Scientist: Our target is an MxaD family protein from Gammaproteobacteria, possibly just one domain: MKKIRIEKQIKCSADSLWELFADVTRSDWVPFANEIVLENNVRTFKMDGVGEIKEKIIEKDQANKSLTYSVIKSPAPLNHHLAKVTVLEDNNFSKLVWTSEVEPDEFEKLISDGMKSSIEMIKKILE

The starting nanobody is: QVQLVESGGGVVQPGRSLRLSCAASGSISSLHVTGWYRQAPGKQRELVASILTDKGKINYADSVKGRFTISRDNSKNTMYLQMNSLKPEDTAVYYCYAVLGFKLGEGFTMYFFYWGQGTQVTVSS

In silico complex, binder last:
């Protein structure tokens, strides 16, 4: 199992950044993804090149501005995936703390590159 | 577009060997990972073996370690899985897969996942 942790300052309010993640069907910040459909706490989308992905929303904590989710279906043969986004205040800006657990280890780079690409898109949208 | 075609499956007795082949066609210049997974009826997919292109690191599932060997012949665009000391528990459809990554600049990477149609391996007396 590989553990990924990314921390980045985003030059927007913590409320704006949290609103982006709290809307679990918002897809404009997910590079290469099409429209996200939510049913029974499972969001489904297609990602160009990869195919269909299903993610279960495990917990949305408005008070602490955190979202926990897991990939439960994908073309990649994942044995385990668990991710958490936490939005913190950083003076007048925000700090994104994004963690993932992935198994098998060979998919760590694919997951971490997707997180980094998403962060670049988030910055283009909110900064 | 990449196409993957598996071959070499069959029915064998316990303790015997098989060699699976995975022939790739199309562009593989951005190959990131290649490997084999298997799925028995009613079971989840299990990663068997993989090669990470970055450092050539090879990984095996614990259930096959010491019995299976993955290799590549780049001149033939072909990957192999040598399966020795086969057990009834190895019975499954075996799929090869490839993951290609394309850096687009400005921190963006696009990934493509490909897999074949599978080849059946049956180990029974």
């Amino acid at each position: 199992m590989k553990k990924i942790r990314i921390e980045k300052q985003i030059k927007c309010s913590a409320d704006s950044l949290w609103e982006l993640f709290a809307d679990v069907t918002r897809s404009d910040w997910v590079p290469f993804a099409n429209e996200i459909v939510l049913e029974n706490n499972v969001r489904t989308f297609k990602m160009d090149g990869v195919g269909e992905i299903k993610e279960k929303i495990i917990e949305k904590d408005q008070a602490n501005k955190s979202l926990t989710y897991s990939v439960i279906k994908s073309p990649a043969p994942l044995n385990h995936h668990l991710a958490k986004v936490t939005v913190l205040e950083d003076n007048n800006f925000s700090k994104l703390v994004w963690t993932s657990e992935v198994e098998p280890d060979e998919f760590e780079k694919l997951i971490s590159d997707g997180m980094k690409s998403s962060i670049e898109m988030i910055k283009k949208i909110l900064e | 577009q990449v196409q993957l075609v598996e071959s070499g499956g069959g029915v064998v007795q316990p303790g015997r060997s098989l060699r699976l082949s995975c022939a790739a066609s199309g562009s593989i210049s951005s190959l990131h990972v290649t490997g084999w997974y298997r799925q028995a009826p009613g079971k989840q997919r299990e990663l068997v073996a993989s090669i990470l292109t970055d450092k050539g690191k090879i990984n095996y599932a614990d259930s096959v370690k010491g019995r299976f060997t993955i290799s590549r012949d780049n001149s033939k665009n072909t990957m192999y899985l040598q399966m020795n000391s086969l057990k009834p528990e190895d019975t499954a459809v075996y799929y090869c897969y490839a993951v290609l990554g394309f850096k687009l600049g400005e921190g963006f990477t696009m990934y493509f996942f490909y897999w074949g149609q599978g080849t059946q391996v049956t180990v029974s007396s």

How does it sit?

Colleague: Numbering each chain sequentially, the binder's CDR3 lies along a target helix, from Leu110 to Lys124, and against loops around Phe32, Gly49 and Pro75. Residues from all three CDRs surround the target's Glu106. Every structure and binding outcome here is a computed prediction, with no measurement behind it.

Scientist: The first round puts glutamate in place of Asp54, a CDR2 residue without steady target contact. Tighter or looser?

Colleague: Far looser, by prediction. Glu54 only grazes the target's Lys109, which hardly explains the drop.

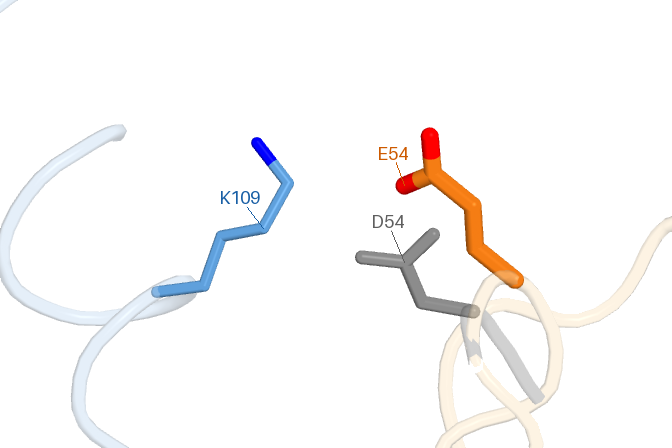
Glutamate in place of Asp54 near target Lys109, with the old side chain gray, the new one orange and target residues blue. In every panel, a dashed line is a polar contact in that particular model; a bond that most other predictions lack is treated as absent in the text.

Scientist: Now, in CDR3, lysine in place of Tyr97 and serine in place of Phe108. Tyr97 hydrogen-bonds to target Glu106 and touches Phe107; Phe108 rests against target Pro31, Ser117, Glu120, Met121 and Lys124. What happens to binding?

Colleague: Predicted strength falls sharply, and no reliable pose emerges. Losing either ring could leave a gap.

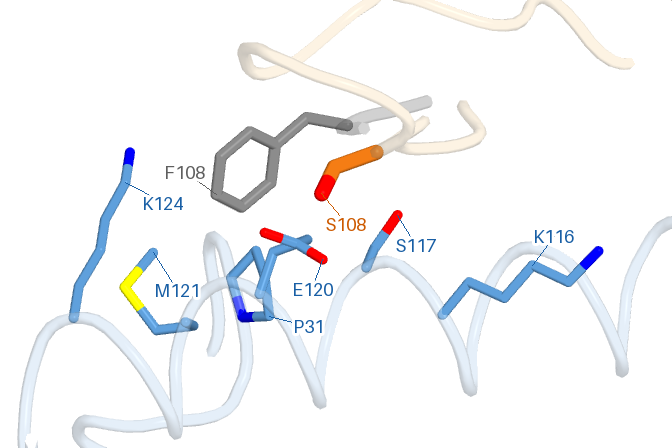
Serine in place of Phe108, with target Pro31, Ser117 and Met121.

Scientist: Take valine in place of Tyr111, which contacts target Leu110 and hydrogen-bonds to Asp113, and isoleucine in place of Phe112, which covers target Gly49. Does this or the working design bind better?

Colleague: The working design, by a wide predicted margin. The variant's placement is uncertain. Valine cannot make tyrosine's hydrogen bond, and both branched replacements may crowd the loop's backbone.

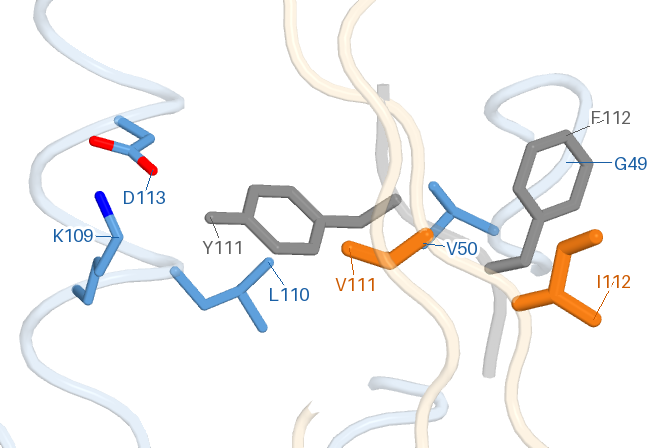
Valine in place of Tyr111 and isoleucine in place of Phe112, with target Gly49, Leu110 and Asp113.

Scientist: With tyrosine in place of Phe108, by the target's Met121, and asparagine in place of Phe112, over its Gly49, is binding tighter or looser?

Colleague: Neither, really, in the prediction, so the working design stays. Tyr108 keeps the same neighbors, while Asn112 just brushes Gly49. A ring at 112 seems dispensable.

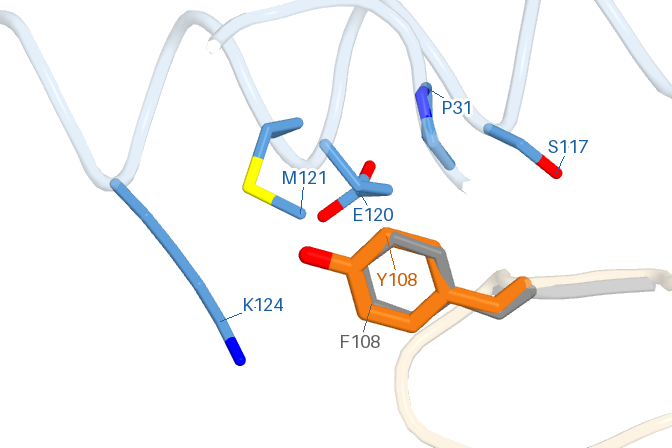
Tyrosine in place of Phe108, with target Pro31, Met121 and Lys124.

Scientist: What about tyrosine in place of Leu104, which leans on target Phe32 from CDR3, plus serine in place of Phe112, over Gly49?

Colleague: Expected binding weakens greatly. Tyr104 still meets Phe32, and Ser112 hydrogen-bonds to Gly49's backbone. But the binder's Glu106 loses its salt bridge to target Lys124, and framework Arg45 its hydrogen bond to target Ser74. Either swap might disturb the fit.

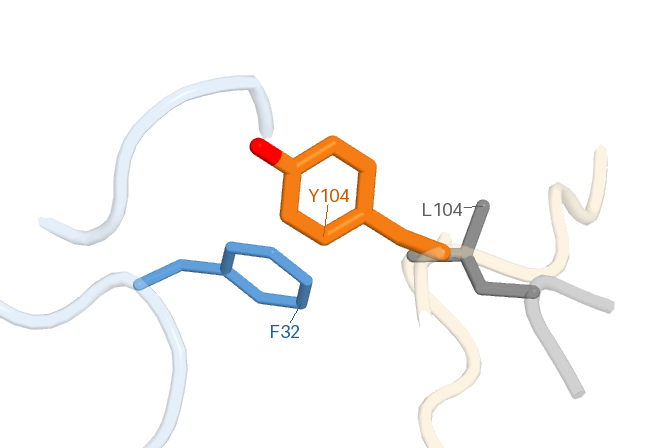
Tyrosine in place of Leu104, with target Phe32.

Scientist: Next in CDR3 come asparagine in place of Val99, which skims target Phe107 and Leu110, and phenylalanine in place of Met110, which touches target Phe32 and Asp48. Which design wins?

Colleague: The working design is strongly favored in the prediction; the variant has no dependable pose. Polar asparagine may suit its greasy neighbors poorly, or a rigid ring may not fit where flexible methionine does.

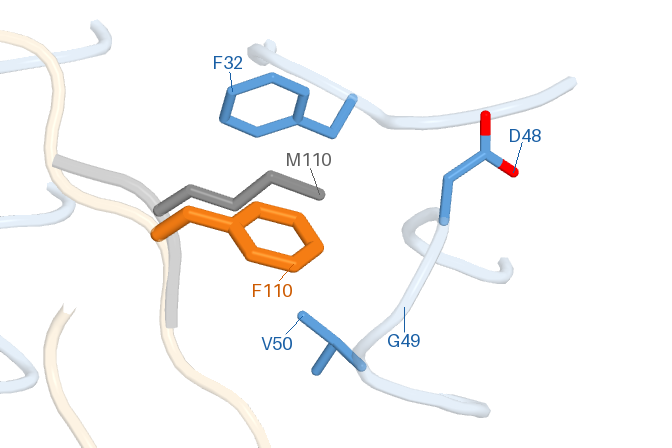
Phenylalanine in place of Met110, with target Phe32 and Asp48.

Scientist: Try glutamine in place of Thr109, which touches target Asp113 and bonds through its backbone to Ser117, again with serine in place of Phe112, over Gly49. Tighter or looser?

Colleague: Much looser, as modelled. Gln109 keeps those contacts and Ser112 bonds to Gly49, but the binder's Phe113 loses its backbone hydrogen bond to that glycine. Serine features in two losing rounds, making it suspect, though it never appears alone.

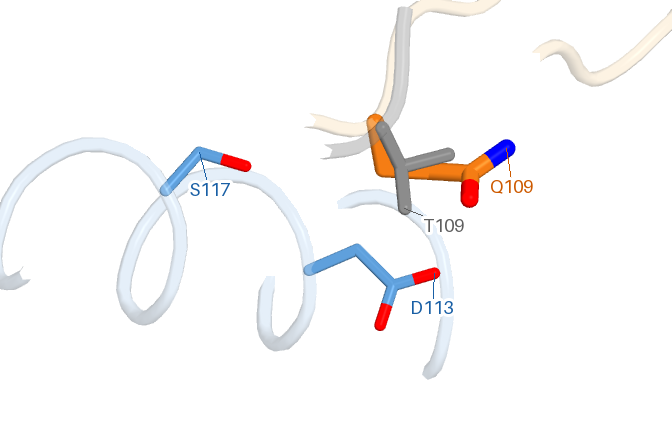
Glutamine in place of Thr109, with target Asp113 and Ser117.

Scientist: What is the effect of leucine in place of both Phe108 and Tyr111, the rings beside target Met121 and Asp113, respectively?

Colleague: Computed binding drops steeply, leaving the pose unresolved. Hydrophobicity alone seems insufficient; flat rings, or the tyrosine hydroxyl, may matter.

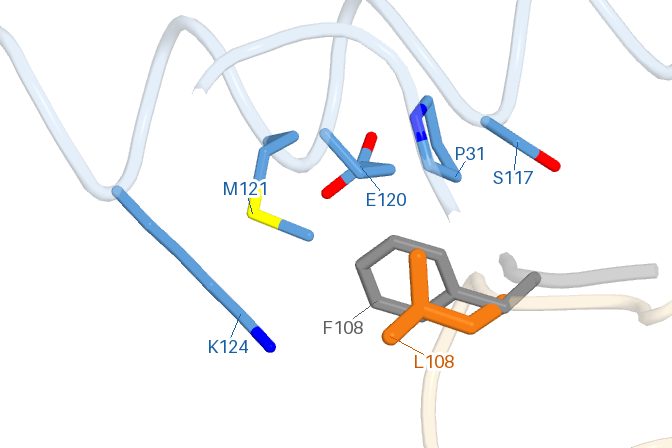
Leucine in place of Phe108, with target Pro31, Ser117 and Met121.

Scientist: Consider tyrosine in place of Gly107, whose backbone bonds to target Ser117, and asparagine in place of Phe113, which pairs backbones with target Gly49 and contacts Pro75 and Ala76. Which binds more tightly?

Colleague: The working design, predicted far ahead. The variant finds no convincing position. The loop may need glycine's flexibility, or asparagine may be too polar for that patch.

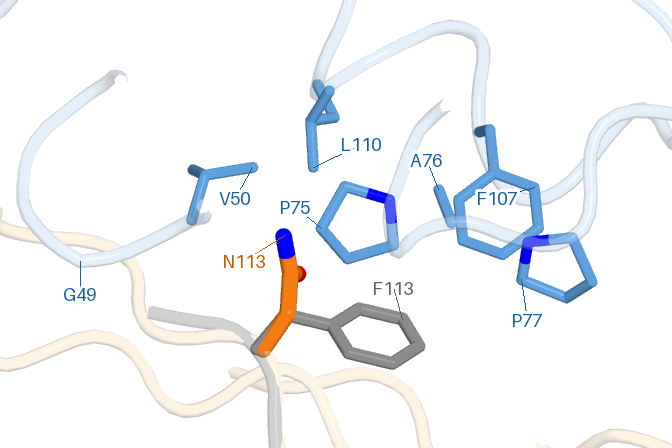
Asparagine in place of Phe113, overlaid on the earlier design's pose, with target Gly49, Pro75 and Ala76.

Scientist: CDR2's Leu52 touches target Glu106, and Tyr97 hydrogen-bonds to it. With tyrosine in place of Leu52 and phenylalanine in place of Tyr97, tighter or looser?

Colleague: Predicted to be far looser, without a trustworthy pose. Phenylalanine lacks the bonding hydroxyl, and Tyr52 may crowd the site.

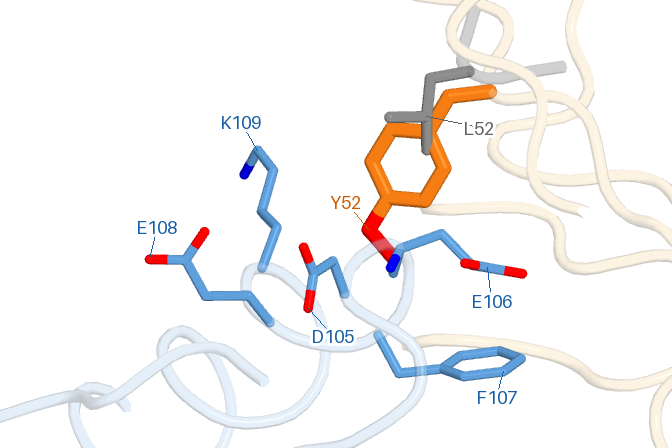
Tyrosine in place of Leu52, with target Glu106 and Lys109.

Scientist: How does binding respond to isoleucine in place of Leu52, beside target Glu106, and lysine in place of Met110, beside target Phe32 and Asp48?

Colleague: Predicted strength increases, and both swaps enter the working design. Ile52 still touches Glu106. Lys110 keeps methionine's neighbors and adds a salt bridge to Asp48, a plausible source of the gain, though the swaps come together.

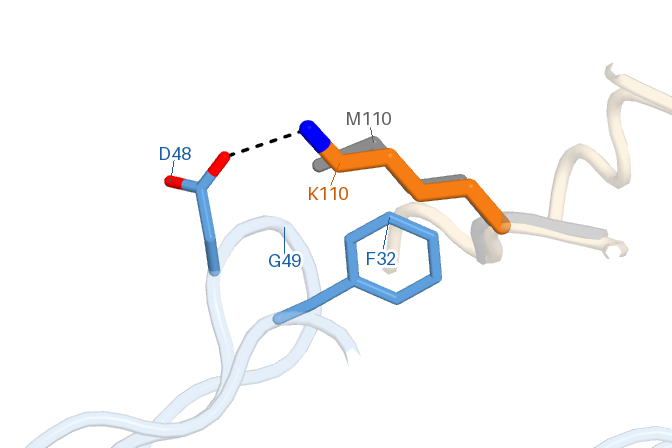
Lysine in place of Met110, with target Phe32, Asp48 and Gly49.

Scientist: Now arginine in place of Ser50, CDR2's hydrogen-bond partner for target Glu106, and leucine in place of Phe113, which currently contacts target Gly49, Val50, Pro75, Ala76, Phe107 and Leu110. Variant or working design?

Colleague: The prediction heavily favors the working design. Arg50 forms a salt bridge with Glu106, but the binder shifts: Ile52 leaves Glu106, Leu104 leaves Phe32, and Leu113 lacks the backbone bond to Gly49. Arginine may be too long here.

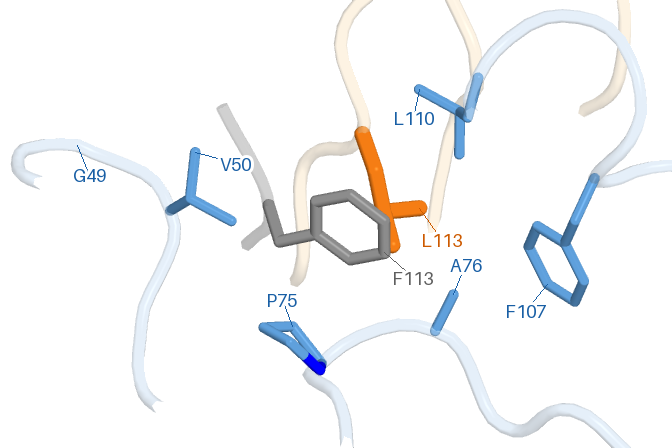
Leucine in place of Phe113, with target Pro75, Ala76, Phe107 and Leu110.

Scientist: And lysine in place of Ser50, by target Glu106, with tyrosine in place of Phe108, by target Met121? Tighter or looser?

Colleague: Much looser in the prediction, with no settled pose. Tyr108 is tolerated in the earlier pairing, so I suspect lysine's length outweighs its favorable charge.

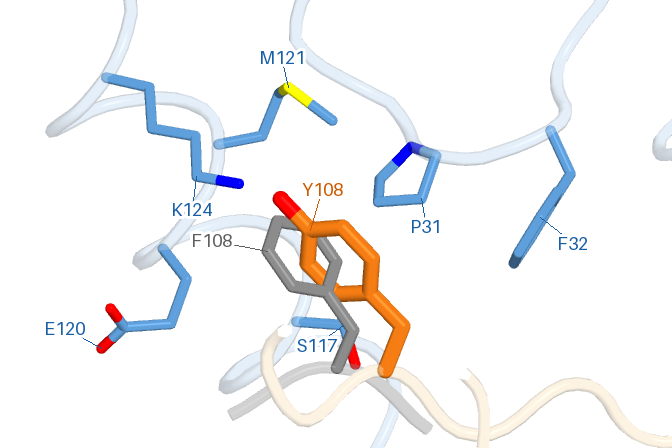
Tyrosine in place of Phe108, with target Pro31, Ser117 and Met121.

Scientist: What does leucine in place of Phe113 do alone, at that patch around the target's Gly49 and Pro75?

Colleague: Expected binding strengthens, and the swap is kept. Leu113 holds the Gly49 backbone bond and touches Pro75 and Ala76, while giving up Val50, Phe107 and Leu110. The binder's Lys57 also moves away from the like-charged target Lys2. The contacts don't clearly explain the gain, but the result points to Arg50 as the earlier problem.

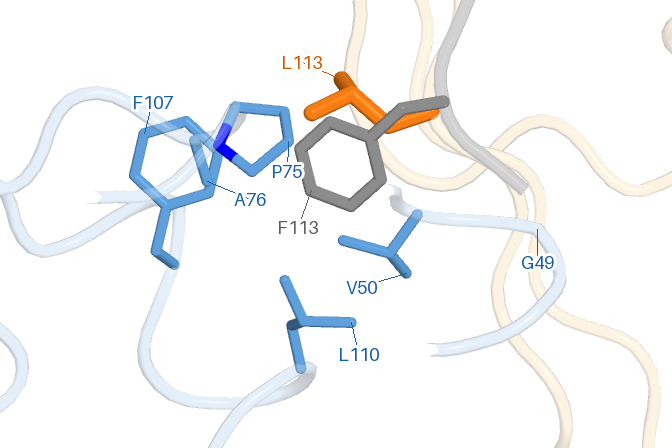
Leucine in place of Phe113, with target Gly49, Pro75 and Ala76.

Scientist: In CDR3, take leucine in place of Val99, which grazes target Phe107, and arginine in place of Gly101, which has no stable contact. Which design binds more tightly?

Colleague: The variant, by prediction, so both swaps stay. Leu99 rests on Phe107. Arg101 forms a salt bridge with target Asp113 and lies against target Lys109 despite their like charges. That lysine gains a salt bridge from binder Asp54 and a backbone hydrogen bond from binder Tyr111. Fuller packing and charge pairing could both contribute.

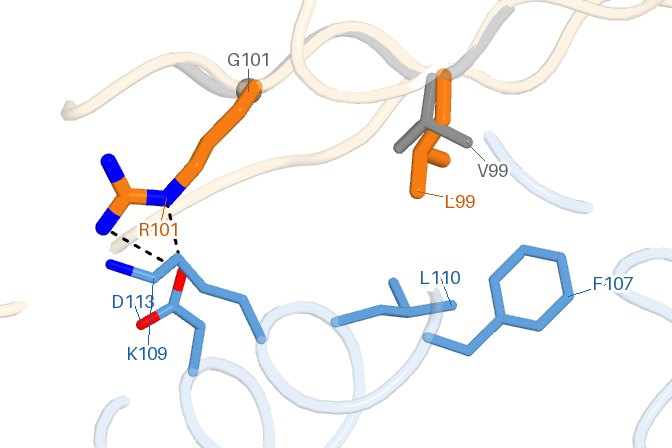
Leucine in place of Val99 and arginine in place of Gly101, with target Phe107, Lys109 and Asp113.

Scientist: Which design is best overall?

Colleague: The one carrying Ile52, Leu99, Arg101, Lys110 and Leu113. It has a confidently modelled interface and far stronger predicted binding than the start: QVQLVESGGGVVQPGRSLRLSCAASGSISSLHVTGWYRQAPGKQRELVASIITDKGKINYADSVKGRFTISRDNSKNTMYLQMNSLKPEDTAVYYCYALLRFKLGEGFTKYFLYWGQGTQVTVSS

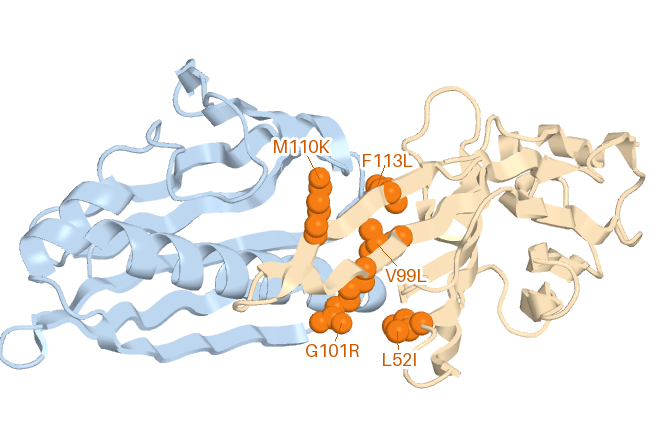
The final complex, target pale blue and binder pale orange, with side chains changed from the start as orange spheres.

Scientist: So what does this target want?

Colleague: The predictions favor small Ser50 and the Tyr97 hydroxyl bonding to target Glu106, with an aliphatic residue at 52. They favor aromatic rings at binder 108 and 111 along the helix, leucine at 99 against target Phe107, and leucine at 113 by target Pro75, keeping the backbone bond to Gly49. Long positive side chains fit at binder 101 and 110, reaching target Asp113 and Asp48.

They argue against lysine or arginine at binder 50, glutamate at 54, removing the rings at 97, 108 or 111, and possibly serine at 112. Most of that evidence comes from paired swaps, so individual blame remains uncertain.